Side-chain swaps in a minibinder against an Emticicia polyketide cyclase

Target, a polyketide cyclase from Emticicia: MSVTQEPITDDVPAIITTRVIEVSKGTLFKAYSDPEILAQWWGPKGFTNTFHEFDFNPDGQWNFIMRGPDGKDYKNKIVFREIVPLEKIVFDHASGPYYKGTVTFTDTDQPNCTQLSYAMILESPKVYNNLKDFIAGANEENFDRLEETLSKLTKK

Starting binder: EEEEEFFEIEGDDGRIRLNEREAKLFQYALQYFRKIFNGEDADREDFKEFLKKNDYTKEEYKKIKKVLAHFSYSYMFGYVARKMFLKFIEELR

A model of the two together, with the target as the first chain:
């Protein structure tokens, strides 16, 4: 019997956050593709963003600083992997913690309502088990900020 | 501070001094949360028992929470450690 080796991506469940948001796919996708909008809402409650590089293309880099409510600056690097306009964004969070993110935009039966899903796959099952509830909570806070930002954009 | 020993840690605002009591809290907390983030087994009940035994003050918790944030390269570590630490403190009440 060989020594057990666990692949990083093997059997890791996704942490999934899903909402139906009362905006069109175009507006919702713009909230991810426009750095001036994205910087207003990315991250859990109390975090602010400063972007240094945002290349919204496959293999493009997104380098930014998040400042937490504790006052500490955190350097972040994301590498985009797949971008399907109005449908899907796949990226790697290439600074700690390492994870793969997938954002999907799905039509509903109402034209100004879009289903948004964010799937986050961490590097191991044990990390997932330790953090899943806290990360799920952080992602719900993030989507609250997204909806607040979108409400400002759809008003005069 | 005839008996006071301190430990210096370089922080964003300069050096941070921890007395022996504070350094012990920092060491336990840092070790516990790093294990959580590395997917290792972390002994939740041992940490809670340590906190209860030493009866740290609100000011001590506040100081160590800030120091812990300094030792994180990850916004998610900072977020989670803060939430878990506050939850532990609340559970001891």
């Amino acid at each position: 019997m060989s020594v057990t080796q666990e692949p990083i991506t093997d059997d890791v469940p996704a942490i999934i956050t899903t909402r139906v948001i009362e905006v069109s796919k175009g507006t919702l996708f713009k909230a991810y593709s426009d750095p001036e909008i994205l910087a207003q809402w990315w991250g859990p409650k109390g975090f602010t963003n400063t972007f240094h590089e945002f290349d919204f293309n496959p293999d493009g880099q997104w380098n930014f600083i998040m400042r937490g409510p504790d006052g500490k600056d955190y350097k972040n690097k994301i590498v985009f992997r797949e971008i399907v306009p109005l449908e899907k964004i796949v990226f790697d969070h290439a600074s700690g913690p390492y994870y793969k993110g997938t954002v999907t935009f799905t039509d509903t039966d109402q034209p100004n309502c879009t289903q948004l899903s964010y799937a986050m796959i961490l590097e191991s099952p044990k990390v997932y088990n330790n953090l899943k509830d806290f990360i799920a909570g952080a992602n719900e806070e993030n989507f609250d900020r997204l909806e607040e930002t979108l409400s400002k954009l759809t008003k005069k | 501070e005839e008996e006071e020993e301190f430990f210096e840690i370089e922080g964003d605002d300069g050096r941070i001094r921890l007395n022996e009591r504070e350094a012990k809290l920092f060491q336990y907390a840092l070790q516990y949360f790093r294990k959580i983030f590395n997917g290792e087994d972390a002994d939740r009940e041992d940490f809670k028992e340590f906190l209860k035994k030493n009866d740290y003050t609100k000011e001590e918790y506040k100081k160590i929470k800030k120091v812990l944030a300094h030792f994180s390269y990850s916004y998610m570590f900072g977020y989670v450690a803060r939430k878990m630490f506050l939850k532990f403190i609340e559970e001891l009440r």

All structures and binding outcomes came from computed predictions of the interface, and none was measured.

In trial 1, F37I+Y75E was predicted to strongly disfavor complex formation relative to the parent sequence (the best design so far). Binder F37, in helix 1, had packed against target L131, and binder Y75, in helix 4, against target P44, F47, M66 and Y74. The variant could not be placed reliably and was dropped. Losing two rings and bringing a charge to a largely nonpolar patch may have been responsible.

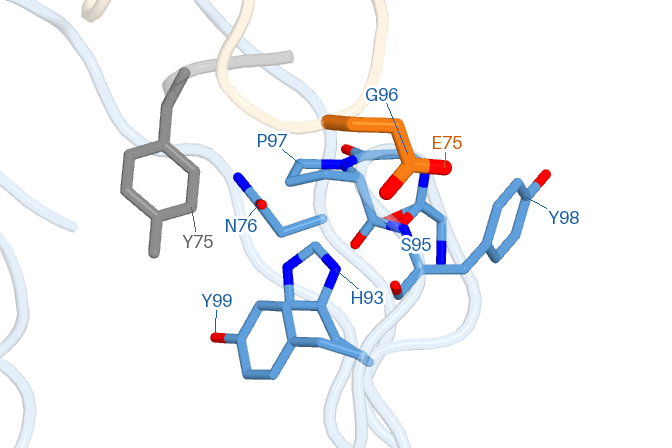
Y75E overlaid on the parent's pose near target N76, H93 and P97, with the old side chain gray, the new one orange and target residues blue. The close-ups each come from a single predicted structure, whose polar contacts are dashed; the text counts only contacts that most of the models share.

Trial 2 tested D12E+S72E, and predicted binding worsened sharply. Both binder loop residues had only grazed target K72, with S72 also near target Y74. Glutamate could in principle pair with that lysine, but no dependable pose emerged, and such faint contacts did not explain the loss.

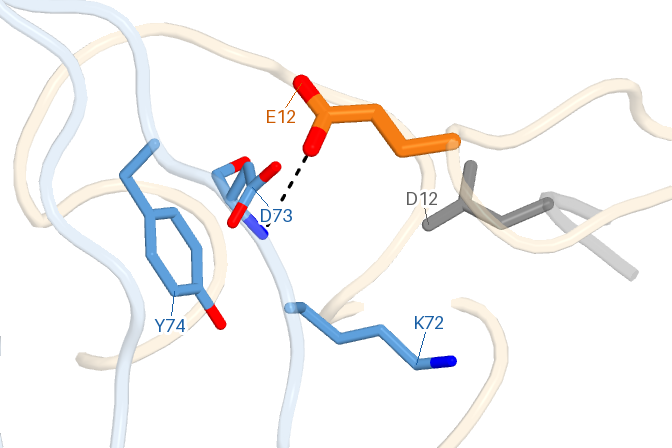
D12E beside target K72, D73 and Y74.

With I36Q+G39F in trial 3, modelled engagement with the target faded greatly. Binder I36, in helix 1, had packed against target N130 and made a backbone hydrogen bond to it, while loop residue G39 skimmed target K126, V127 and N130. The variant's placement was uncertain. Glutamine may have weakened the packing, or phenylalanine crowded the loop.

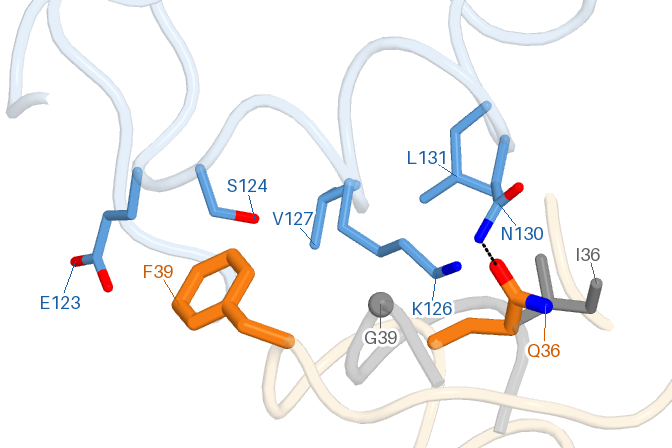
I36Q+G39F near target K126, V127, N130 and L131.

The I36L+M76L variant of trial 4 was expected to bind much more weakly than the parent sequence. Binder M76, in helix 4, had rested on target P97 and I135, and I36 on target N130. Both swaps preserved hydrophobic character, and with no reliable pose the cause remained unclear.

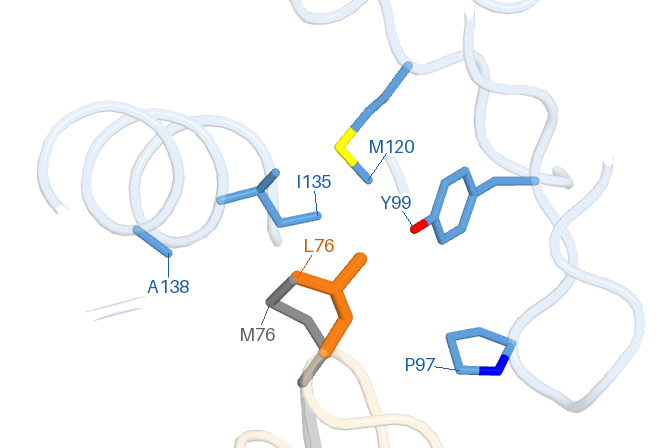
M76L near target P97, I135 and A138.

In trial 5, F37W+S74A appeared in the prediction to strongly disfavor complex formation. Binder loop residue S74 had lightly touched target Y74, G96 and P97. No arrangement was well supported, perhaps because tryptophan was too bulky for F37's place against target L131, although the lost serine hydroxyl could also have mattered.

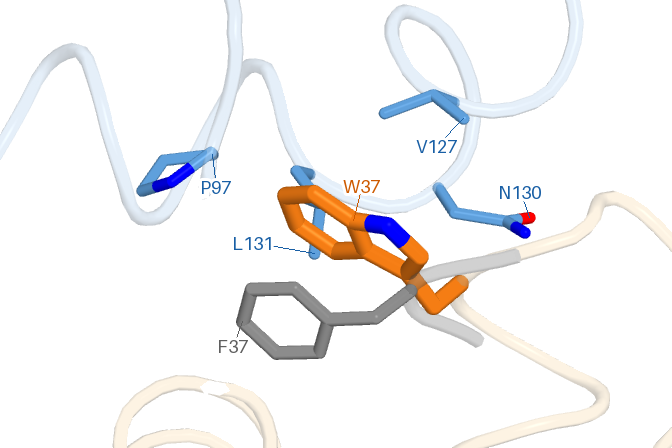
F37W superimposed on the parent's pose near target V127, N130 and L131.

Trial 6 examined F37W+A69Y, for which computed binding worsened. Binder A69, in helix 3, had sat against target D70, where a tyrosine would need far more room. The pose was again unresolved. Tryptophan at 37 was common to both this loss and the last, but was never tested alone.

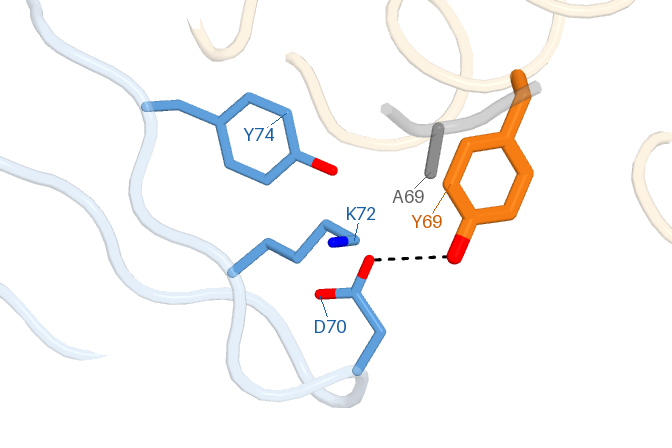
A69Y beside target D70, K72 and Y74.

For K65I+M84E in trial 7, predicted engagement intensified greatly, and the variant became the parent sequence. Binder position 65, in helix 3, had no stable target contact before or after. In helix 4, E84 packed against target F134 as methionine had, while binder H70 lost its backbone hydrogen bond to target K72. These contacts did not account for the gain, and neither swap could be credited alone.

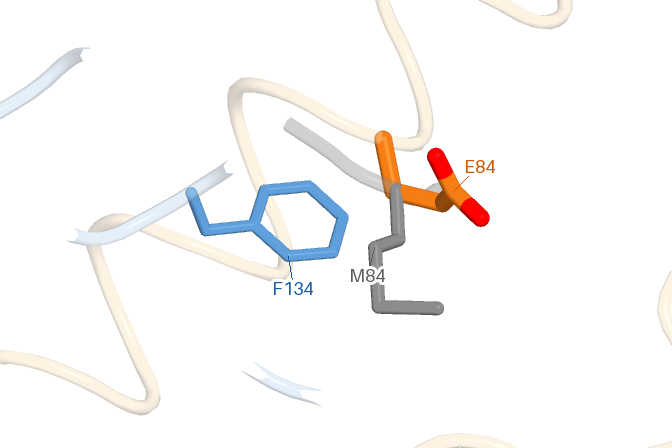
M84E beside target F134.

In trial 8, Y73F+Y75L was expected to give far weaker binding than the new parent sequence. Binder loop residue Y73 had only brushed target Y74, K75 and G96, whereas Y75 packed against target P44, F47, M66, Y74 and P97. The complex could not be modelled with confidence. Leucine, though nonpolar, probably could not cover the same surface as the ring.

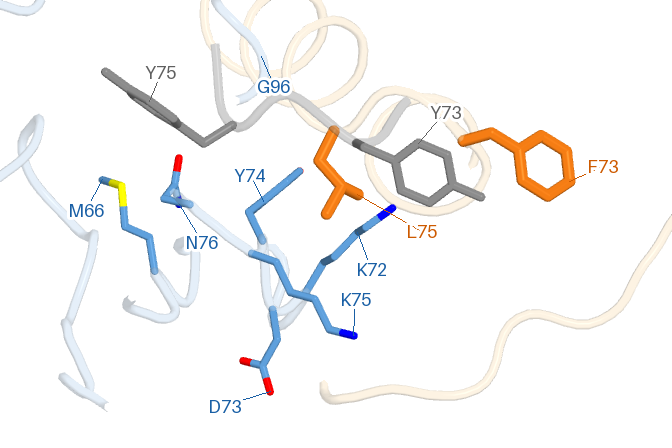
Y73F+Y75L overlaid on the parent's pose near target M66, Y74, K75 and G96.

In trial 9, K35A+Y79N was computed to strongly disfavor complex formation. Binder K35, in helix 1, had made only glancing contact with target N130. Y79, in helix 4, had packed against target P44, F47, A138 and E141, hydrogen bonding to E141 and the A138 backbone. No trustworthy pose remained, plausibly because asparagine was too short to supply both packing and bonds.

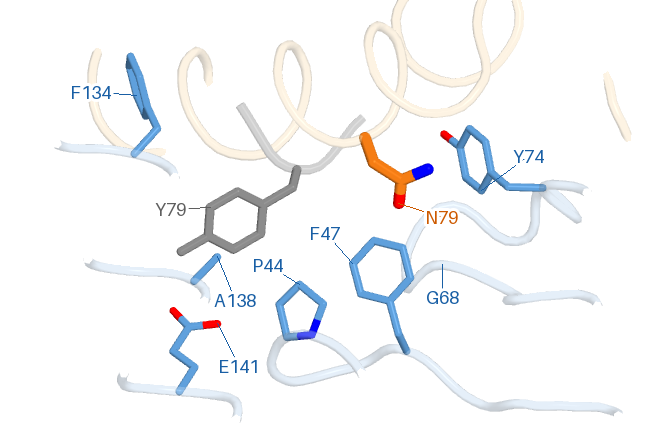
Y79N superimposed on the parent's pose near target P44, F47, A138 and E141.

Trial 10 introduced Y75E+G78P, and modelled binding worsened markedly. Binder E75 kept target M66 and Y74 and gained a hydrogen bond to target N76, but lost P44, F47 and P97. Binder P78 packed against target F47, D70 and Y74, where glycine had scarcely reached the latter two. Binder M76 and Y79 picked up target Y99 and F134, respectively, and S74 left target G96. The added contacts presumably could not offset the missing ring or proline's strain on helix 4.

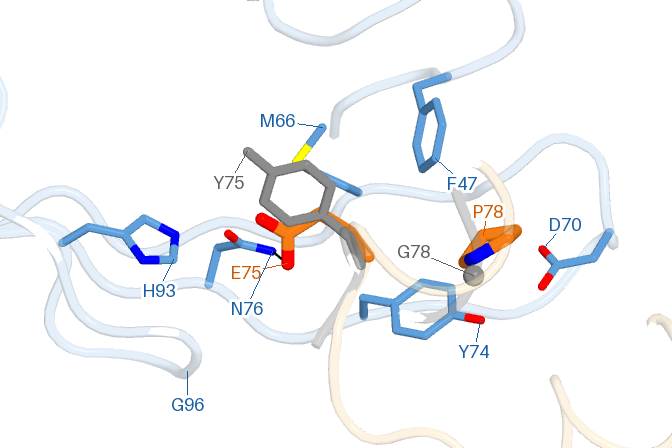
Y75E+G78P near target F47, M66, D70, Y74 and N76.

With I36L+Y73D in trial 11, predicted engagement intensified, and both swaps were carried forward. Binder position 36 kept its backbone hydrogen bond to target N130, and its packing shifted from target L131 to N130. Binder D73 remained peripheral, grazing target K72, Y74 and G96. Its negative charge may have complemented the nearby lysine, although no salt bridge appeared and the swaps were not separated.

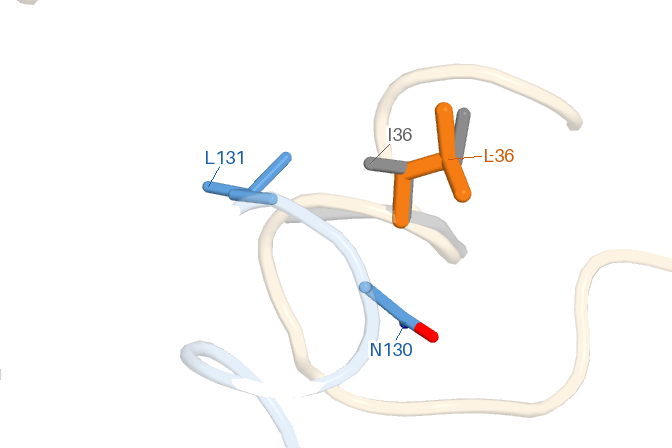
I36L beside target N130 and L131.

The E4D+H70R variant of trial 12 was expected to bind about as well as the parent sequence and was not adopted. Binder loop position 4 had no persistent target contact with either acid, and position 70, in helix 3, only brushed target K72 with either side chain, consistent with minor roles.

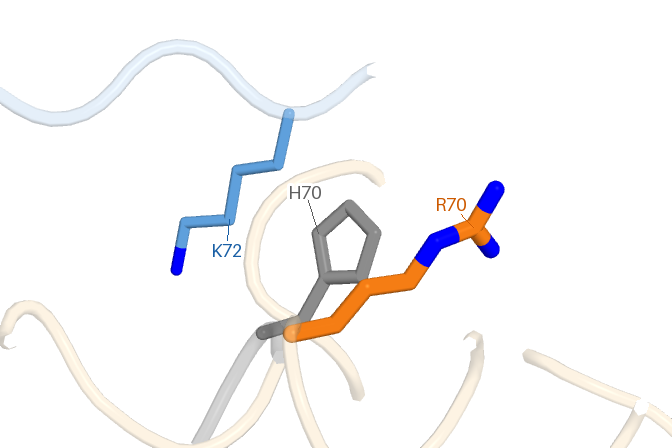
H70R beside target K72.

In trial 13, G39M+K87R was predicted to disfavor complex formation. Binder M39 packed against target K126 and V127, and R87, in helix 4, against target F134, where the old residues had made only light contact. Binder M76, however, lost target A138. Filling these margins may have disturbed the central fit.

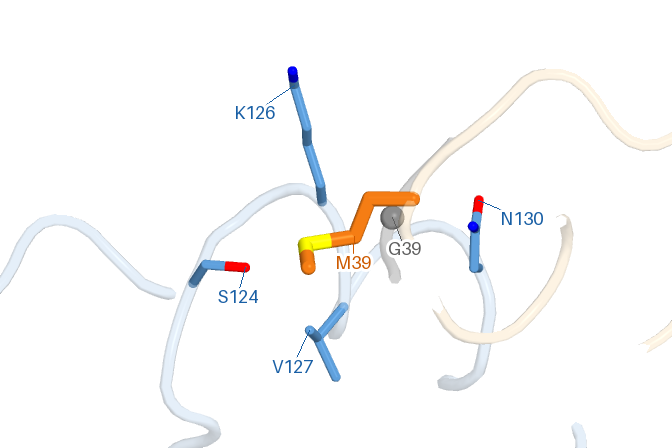
G39M near target K126, V127 and N130.

Trial 14 tested D73Q+K87W, and computed binding worsened substantially. Binder Q73 lay loosely by target Y74, K75 and G96, no longer touching K72, and W87 had no lasting target contact. Binder L36, Y79 and R82 gained target L131, F134 and P69, respectively, while A69 lost target D70 and M76 lost target A138. The removal of two charges or this shift in seating could have been responsible.

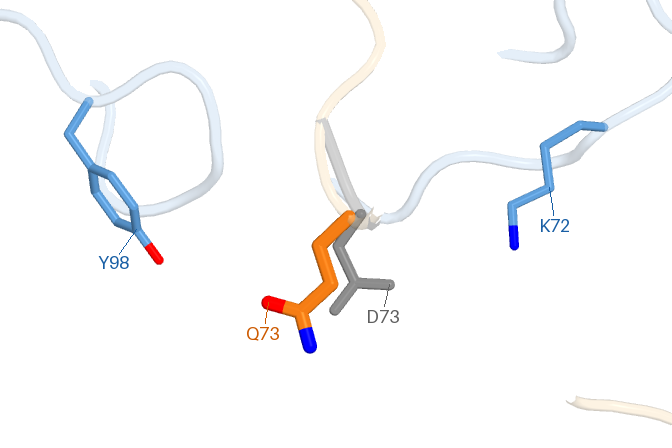
D73Q near target K72 and Y98.

For D73E+V80N in trial 15, predicted engagement faded steeply, leaving no credible pose. The swap at binder position 73 kept the charge at a marginal contact. Binder V80, in helix 4, had packed against target F134, so a polar amide facing that ring seemed the likelier cause.

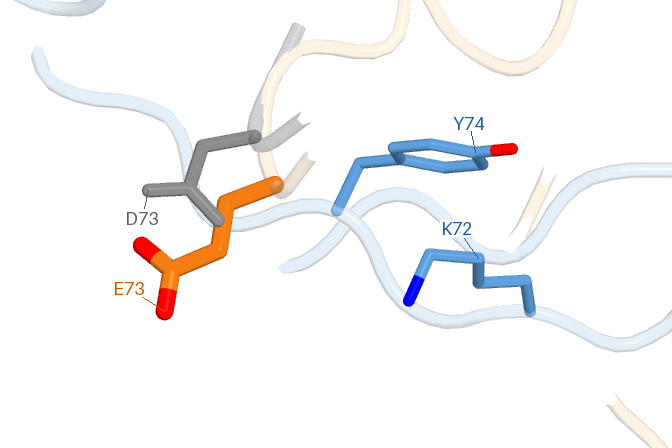
D73E near target K72 and Y74.

In trial 16, F37M+M76L was expected to bind on par with the parent sequence, which was retained. Binder M37 still packed against target L131, L76 kept target P97 and I135 but not A138, and L36 gained target F134. Both positions thus seemed to accept another hydrophobic residue. The two leucines of trial 4 were tolerated together here, suggesting that their effect depended on the surrounding sequence.

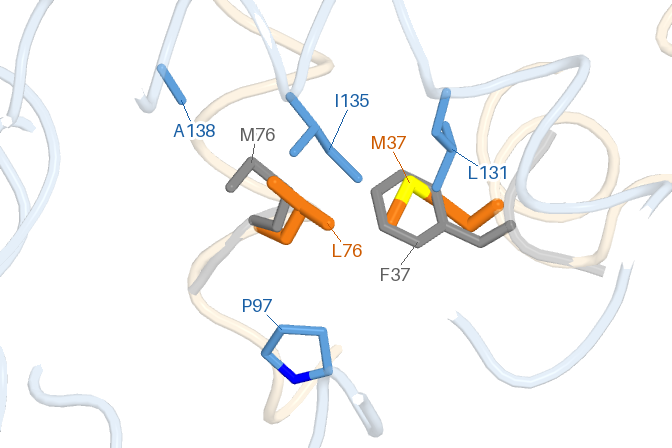
F37M+M76L near target P97, L131, I135 and A138.

In trial 17, G39L+E84F was modelled as strongly disfavoring complex formation, and no firm pose was found. Binder E84 had packed against target F134, and G39 had lain just off target K126, V127 and N130. Every larger residue tried at 39 accompanied a loss, hinting at a need for glycine's small size or flexibility, though always alongside another swap.

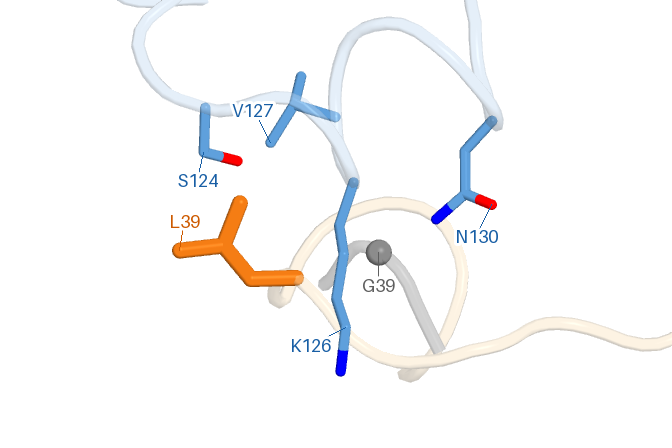
G39L near target K126, V127 and N130.

The best design was that of trial 11, carrying I36L+K65I+Y73D+M84E, with a confidently modelled interface and far better predicted binding than the start.

Final binder: EEEEEFFEIEGDDGRIRLNEREAKLFQYALQYFRKLFNGEDADREDFKEFLKKNDYTKEEYKKIIKVLAHFSDSYMFGYVARKEFLKFIEELR

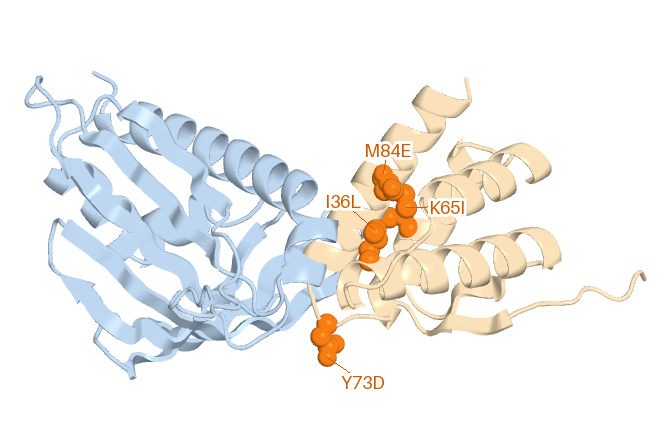
The final complex, with the target pale blue, the binder pale orange and side chains that differ from the start as orange spheres.

The predictions favored an interface carried by binder helix 4. Tyrosine suited position 75, spanning target P44, F47, M66, Y74 and P97, and position 79, combining packing with hydrogen bonds to target A138 and E141. Around them, the favored residues were methionine or leucine at 76 against target P97 and I135, valine at 80 and glutamate at 84 against target F134, and lysine at 83 in a salt bridge with target E141. In helix 1, the models favored leucine at 36 on target N130 and phenylalanine or methionine at 37 on target L131. Isoleucine at 65 and aspartate at 73 accompanied gains without a clear structural cause.

The predictions argued against replacing either central tyrosine, enlarging binder G39, or introducing tryptophan at 37, proline at 78 or asparagine at 80, although each preference was inferred from paired swaps. Extra contacts at the margins did not by themselves improve predicted binding.